Shaping a nanobody against a putative N-acetylmannosaminyltransferase

The starting design was a nanobody that sat on a patch of helices and loops of a putative N-acetylmannosaminyltransferase from Betaproteobacteria. All structures and binding outcomes described here came from computation, and none was measured.

Target sequence: MKPDMSGHQASRAEDATLHLFGLPLRNTTLALAAGELLRAAARRQRRNVYFVNAHCVNVAASDAGYDGILRAADLLYADGIGMRIAARVAGEALRDNVNGTDLFPLLCAGAAQAGLELAFIGGRPGVAQACARNMIAAHPGLKVVYVQDGYFPAAQAGAVLEALAQSQARLIFVAMGVPRQEQFIRRHDDALGDTVRLGVGALFDFYSGTMPRAPSMLRRLGMEWLFRLLVEPRRLFRRYVLGNPRFLARVMWRRLLSRATLTHAPLSG

Starting nanobody: QLQLVESGGGLVQAGGSMRLSCAASRNPDNYSMGWHRQAPGKQRELVAKIFDDVIRYADSVKGRFTISRDNTKNTVYLQMNSLKVEDTAVYYCAAFDFYSVERYWGQGTQVTVSS

The predicted pose of the binder on its target:
Amino acid sequence: MKPDMSGHQASRAEDATLHLFGLPLRNTTLALAAGELLRAAARRQRRNVYFVNAHCVNVAASDAGYDGILRAADLLYADGIGMRIAARVAGEALRDNVNGTDLFPLLCAGAAQAGLELAFIGGRPGVAQACARNMIAAHPGLKVVYVQDGYFPAAQAGAVLEALAQSQARLIFVAMGVPRQEQFIRRHDDALGDTVRLGVGALFDFYSGTMPRAPSMLRRLGMEWLFRLLVEPRRLFRRYVLGNPRFLARVMWRRLLSRATLTHAPLSG
Amino acid sequence: QLQLVESGGGLVQAGGSMRLSCAASRNPDNYSMGWHRQAPGKQRELVAKIFDDVIRYADSVKGRFTISRDNTKNTVYLQMNSLKVEDTAVYYCAAFDFYSVERYWGQGTQVTVSS
């Protein structure tokens, strides 16, 4: 079924903000999110865009600075099965899983068609470059005008930002992991200019050919986290095996206090 | 579904000008709109595209062609100046829908530039 884009100015109910953990989450679909971000980039509207999953919530619960960065974001999307569960416990329903990894090919396709330049910052040396080559091959006309790994010294940040500004990129993907990517975007907000900046975690690894994706059936069942854990058990154990129960306990405890505690009480406070 | 109808093609002398129009069945502001062309025996190639405030041209036409739109008439234009014989092609209007990830094509209009 194809959405009718001529009617994308539908009723306010379809553009509703869904609150969880005191965060205003955009309740939307991958397609609508991609269109909104591409239009913002085309209009040179500054947007700090983050994808909030269970891990982000766990980090924000113990890091008031990170919690404040999330609350100040221009756009927050709910990412992953944990956030879907939290929404259901709050009596709400998320329309889609708007995660950066699934959003990325839509953004690349649209950017290629619209002539919007991309920049990739983050990942281990070589990974972002490999991702750029693969995406250019998959999307004829795509322009990735700046690529930088995430391993540059802090003293070089000024030179990186200057090169990025000269590149004229309109969408900037920052893959440094939570919370570093959001801290980088916030810290350099003025230097990043009137661009759309997305904190995307390990995105470049998935599209560089260095990390397999879960089979489509597991992704549809919301079990990609399990596949990733099986592929990288040492790196992801704390995040999924320890963090998921902690996240769920937080959801249930806040709901037991009240629905408003689950939806509107800040994580850091 | 989006429907695109091109008009304005024909025969023109080298160095001359011509304006192509593409009437869209819906507001074109919601799509990435563009013009492509296909010369005999060649692949279809991008000529120009427009999305919101972003306009891009193929290098071969930069400075000679101008793409624009009039949303009150749901129409996208291609103004072609300083035409060359190598500009001879069938010109197609195209629209790209970011939400469905689909491209729509018009039926094309012939432009012939004589020396």

Numbering runs sequentially along each chain, without an antibody scheme. All three binding loops reached the target. The nanobody's Phe51 in CDR2 and Phe98 in CDR3 lay against target Leu38 and Ala114, while its Ser32, Lys49 and Arg103 hydrogen-bonded to target Gln113. Salt bridges joined nanobody Asp29 to target Arg39, Asp52 to Arg39 and Arg43, Arg26 to Asp4, and Arg56 to Glu117. Each round altered the best design so far, called the template.

Round 1 changed Ser32 to Val in CDR1, and predicted affinity rose sharply. The serine had hydrogen-bonded to the backbone of target Gln113, whereas valine rested against Gln113 and Ala114. This suggests that a compact nonpolar group was worth more here than the hydrogen bond, for which water competes. Val32 joined the template.

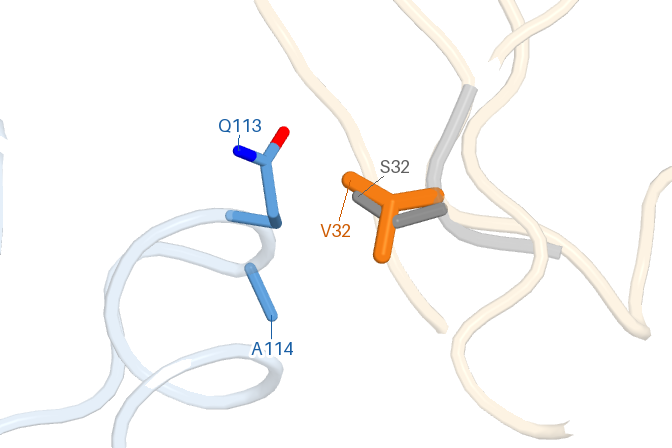
Ser32 to Val beside target Gln113 and Ala114, with the old side chain gray, the new one orange and target residues blue. The close-ups each come from a single predicted structure, whose polar contacts are dashed; only those that persist from model to model count as bonds in the text.

Round 2 changed Phe98 to Val and Tyr99 to Leu in CDR3, producing a large rise in predicted affinity. Val98 kept target Leu38 but let go of Gly110, and Leu99 kept target Ala31 and Leu32 but left Gly35. Elsewhere, nanobody Asp53 came against target Arg43. Smaller side chains may have let the loop settle more comfortably on the helices, though neither change was tested alone. Both were carried forward.

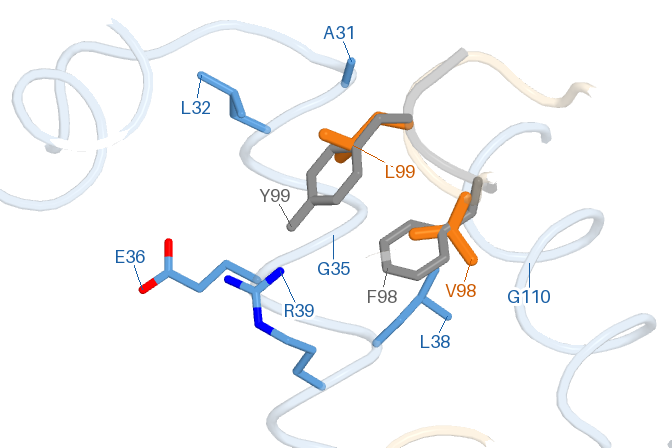
Phe98 to Val and Tyr99 to Leu, with target Ala31, Leu32, Gly35, Leu38 and Gly110.

Round 3 combined Asn30 to Gly, Asp53 to Phe and Val101 to Ala, one in each loop. Predicted affinity fell. Glycine lost the asparagine's hydrogen bond to target Arg39, and alanine lost the valine's faint contact with target Leu106 and Ala109. Phe53 leaned on target Arg43 as aspartate had, but without a complementary charge, and nanobody Leu99 slipped off target Ala31. Any of these losses could have mattered, and the template stayed as it was.

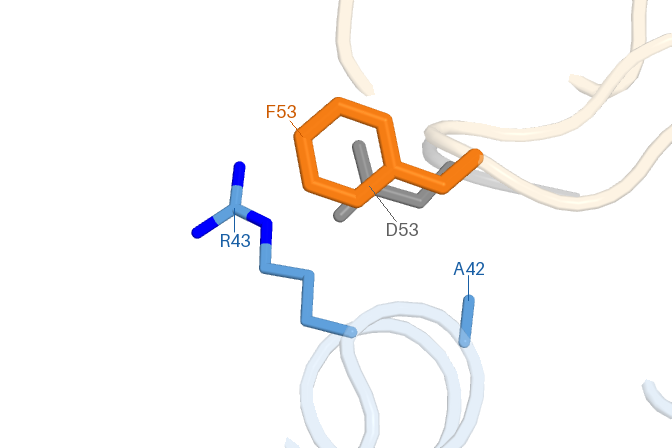
Asp53 to Phe beside target Ala42 and Arg43.

With Asp53 to Glu, Val98 to Phe and Leu99 to Phe in round 4, predicted affinity fell steeply. Glu53 still met target Arg43. Both rings kept their predecessors' contacts and added target Gly35, and Phe98 also reached Gly110. Touching more of the target did not mean fitting it better. Together with round 2, this hinted that aromatic bulk suited this part of CDR3 poorly. Nothing was kept.

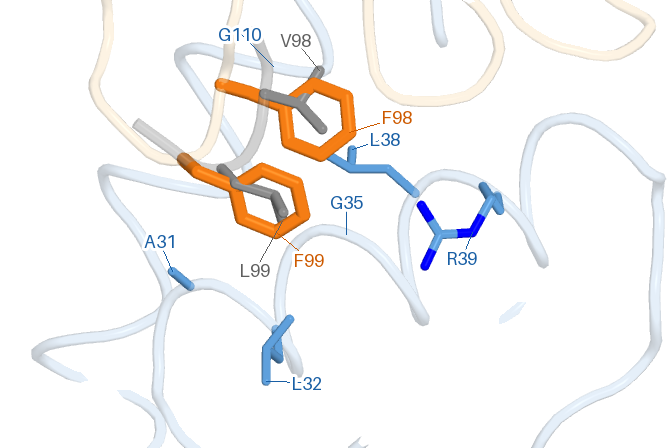
Val98 to Phe and Leu99 to Phe, with target Ala31, Leu32, Gly35, Leu38 and Gly110.

Round 5 tried Asp29 to Ile, Phe51 to Met and Asp53 to Lys, and predicted affinity dropped far below the template's. Position 29 only grazed the target before and after. Met51 retained target Leu38, Arg39 and Ala114 but lost Ala42, while Lys53 placed a positive charge against target Arg43. Losing a rigid ring and removing acids near arginines were both plausible costs. The changes were dropped.

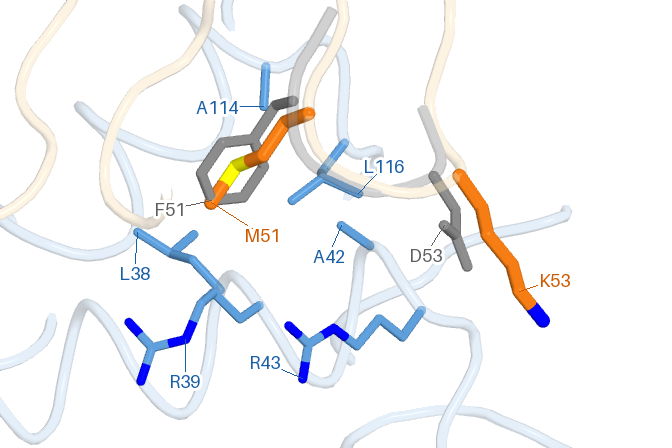
Phe51 to Met and Asp53 to Lys, with target Leu38, Arg39, Ala42, Arg43 and Ala114.

Round 6 paired Asp53 to Glu with Leu99 to Phe. A large fall in predicted affinity followed, leaving the template unchanged. Glu53 only brushed target Ala42 and Arg43, where aspartate had rested on Arg43, and Phe99 added target Gly35 to Ala31 and Leu32. A fall like that of round 4 therefore did not require Phe98, although the effects of positions 53 and 99 remained entangled.

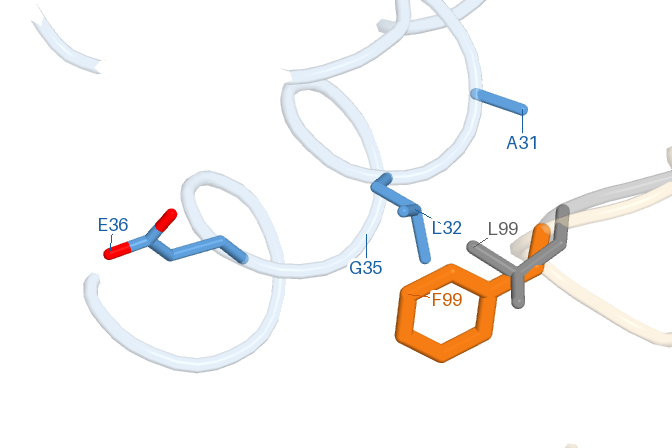
Leu99 to Phe beside target Ala31, Leu32, Gly35 and Glu36.

In round 7, changing Val32 to Tyr sent predicted affinity sharply down. Valine had fitted against target Gln113 and Ala114, but the tyrosine variant could not be placed reliably, so there were no new contacts to read. The ring was probably too large for the space. Val32 stayed.

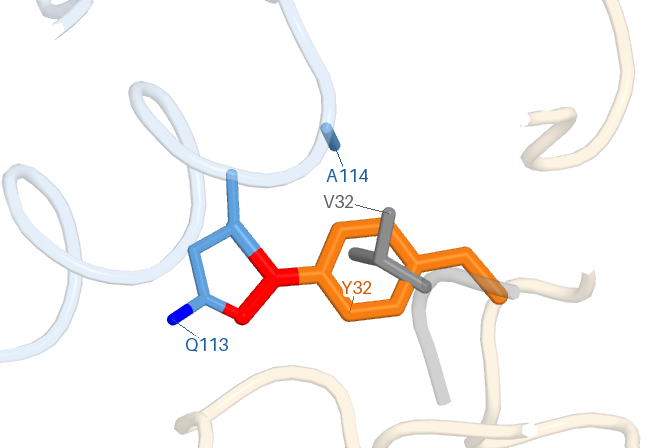
Val32 to Tyr beside target Gln113 and Ala114.

Round 8 changed Arg56 to Lys in CDR2 and Phe96 to Asp in CDR3, and predicted affinity fell heavily. Lysine preserved the salt bridge to target Glu117 but lost the hydrogen bond to the backbone of Gly115. Asp96 scarcely reached target Gln113, which the ring had covered. The wider interface shifted too: nanobody Lys49, Asp53 and Leu99 lost packing against target Gln113, Arg43 and Leu32, respectively. Gains elsewhere, including a salt bridge from nanobody Asp29 to target Arg39, apparently did not compensate. Neither change was retained.

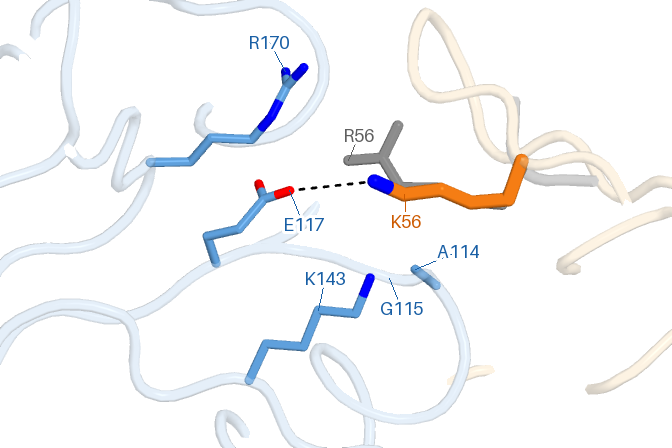
Arg56 to Lys, with target Gly115, Glu117, Lys143 and Arg170.

Round 9 introduced Asn30 to Phe, Asp52 to Glu and Val101 to Leu. Predicted affinity rose. In CDR1, Phe30 traded a hydrogen bond to target Arg39 for packing along Gly35, Glu36 and Arg39. In CDR2, the template's Asp52 had paired only with target Arg43, while the longer glutamate bridged to Arg39 as well and lay against Ala42. Leu101 firmed up a faint contact with target Ala109, and nanobody Asp29 regained its salt bridge with Arg39. Extra reach may have helped, but no single change could take the credit. All three entered the template.

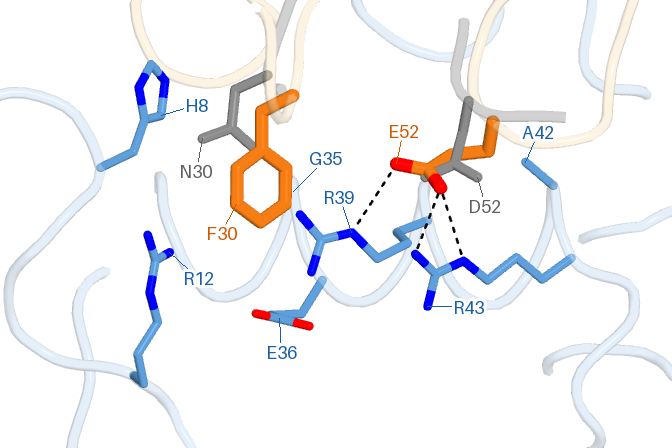
Asn30 to Phe and Asp52 to Glu, with target Gly35, Glu36, Arg39, Ala42 and Arg43.

After Phe30 to Met and Phe51 to Pro in round 10, predicted affinity plunged. The two rings had covered much of the target helix from Gly35 to Ala42, and without them no dependable binding position emerged. Proline, which constrains the backbone, may also have distorted CDR2. Both phenylalanines stayed.

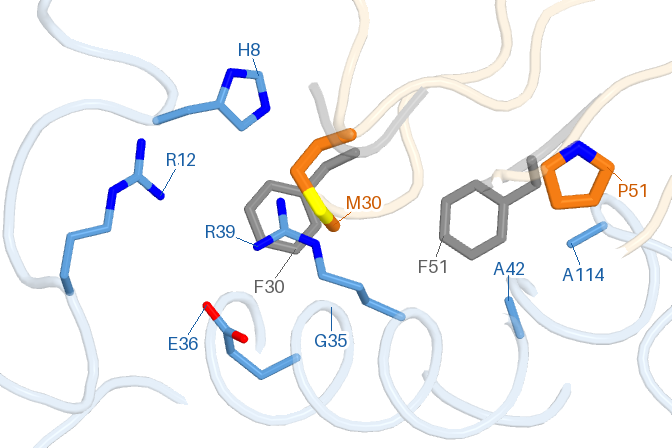
Phe30 to Met and Phe51 to Pro, overlaid on the template's pose, with target Gly35, Glu36, Arg39, Ala42 and Ala114.

Round 11 changed Asp29 to Gln, Glu52 to Met and Arg56 to Asn, and predicted affinity fell by a wide margin. Gln29 lost the salt bridge to target Arg39. Met52 touched the same residues as glutamate but could not pair with the arginines' charges, and Asn56 gave up the bonds to target Gly115 and Glu117. The lost charge pairs were the likely cause, and the template stood.

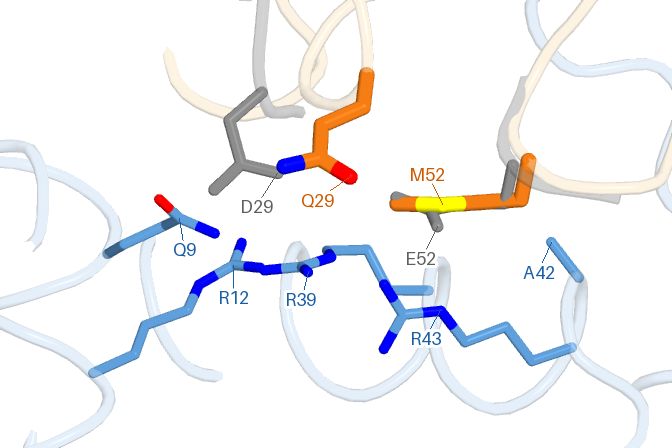
Asp29 to Gln and Glu52 to Met, with target Gln9, Arg39, Ala42 and Arg43.

Round 12, Phe30 to Lys with Glu52 to Asp, lowered predicted affinity. Lysine abandoned the ring's packing and merely skimmed target Arg39, a like charge. Aspartate held target Arg43 but lost Arg39 and Ala42, suggesting that length mattered as well as charge. The pair was discarded.

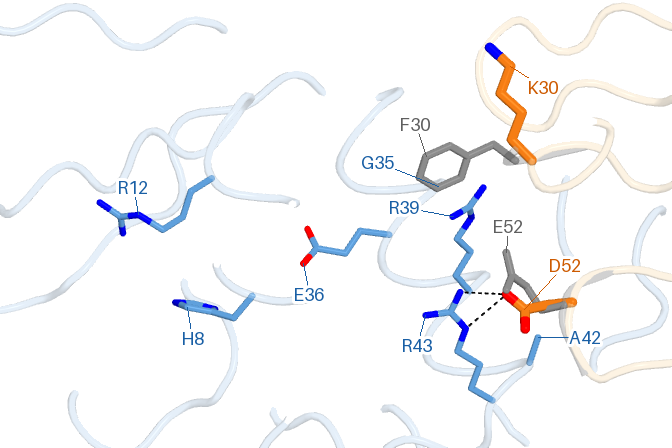
Phe30 to Lys and Glu52 to Asp, with target Gly35, Glu36, Arg39, Ala42 and Arg43.

Round 13 tested Asp29 to Thr and Glu52 to Tyr, and predicted affinity declined. Thr29 made only glancing contact with target Arg39, while Tyr52 still covered Arg39, Ala42 and Arg43. Both positions lost their salt bridges, so packing alone seemed a poor substitute. The template kept its acids.

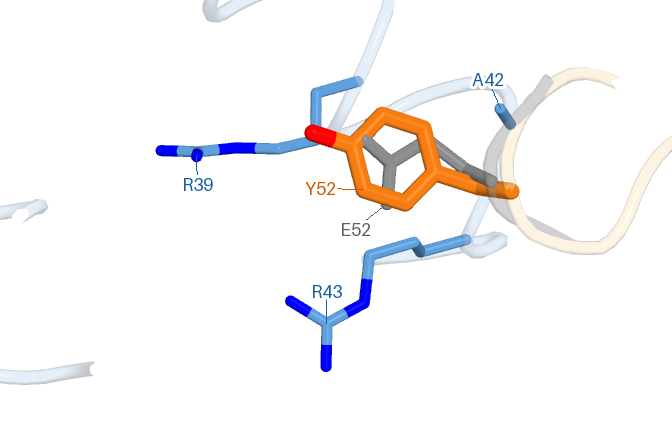
Glu52 to Tyr beside target Arg39, Ala42 and Arg43.

Round 14 combined Phe30 to Ile, Asp97 to Asn and Leu101 to Pro. Predicted affinity fell. Ile30 lost the ring's hold on target Gly35, Glu36 and Arg39, and Pro101 lost Ala109. Asn97 just reached target Gln113, where aspartate had made no lasting contact. Nanobody Leu99 slid from target Leu32 to Ala34 and Gly35, and Lys49 stopped packing against Gln113. Lost nonpolar contact was a plausible explanation, and these changes were set aside.

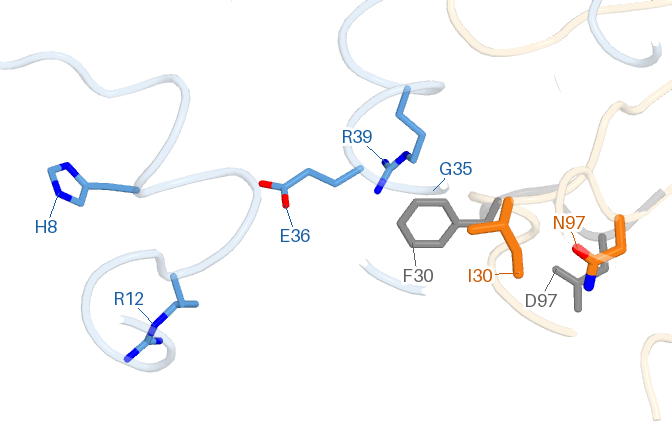
Phe30 to Ile and Asp97 to Asn, with target Gly35, Glu36 and Arg39.

The best design was the template from round 9, carrying Asn30 to Phe, Ser32 to Val, Asp52 to Glu, Phe98 to Val, Tyr99 to Leu and Val101 to Leu. Its predicted affinity stood far above the starting design's, and its interface was modelled with confidence.

Final nanobody: QLQLVESGGGLVQAGGSMRLSCAASRNPDFYVMGWHRQAPGKQRELVAKIFEDVIRYADSVKGRFTISRDNTKNTVYLQMNSLKVEDTAVYYCAAFDVLSLERYWGQGTQVTVSS

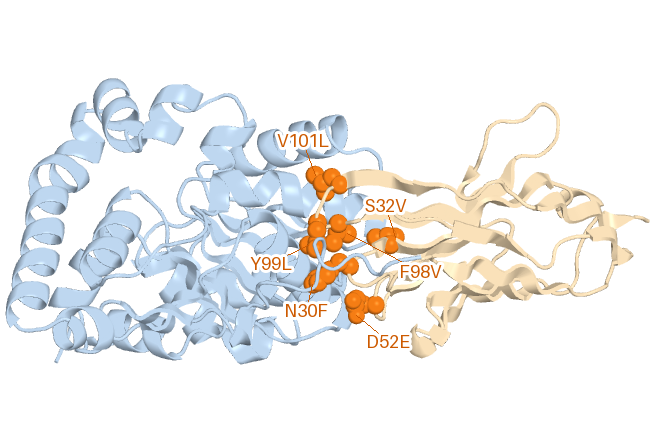
The whole final complex, with the target pale blue, the nanobody pale orange and side chains that differ from the start as orange spheres.

For this target, the predictions favored nonpolar side chains sized to their sites. That meant rings at nanobody positions 30 and 51 along the helix bearing target Arg39, a compact valine at 32 against target Gln113 and Ala114, and aliphatic residues at 98, 99 and 101 against target Leu38, Leu32 and Ala109. They also favored complementary charges, with nanobody Asp29 and Glu52 facing the target's Arg39 and Arg43 patch and Arg56 reaching target Glu117 and the Gly115 backbone. Nanobody Phe96, Lys49 and Arg103 remained around target Gln113, though the last two were never varied.

The predictions disfavored tyrosine at 32, aromatics at 98 and 99, replacing the rings at 30, 51 or 96, and removing the charge pairs. Every variant that replaced Asp53 also fared worse. Only position 32 was changed on its own, so the other preferences remain inferences from changes made together.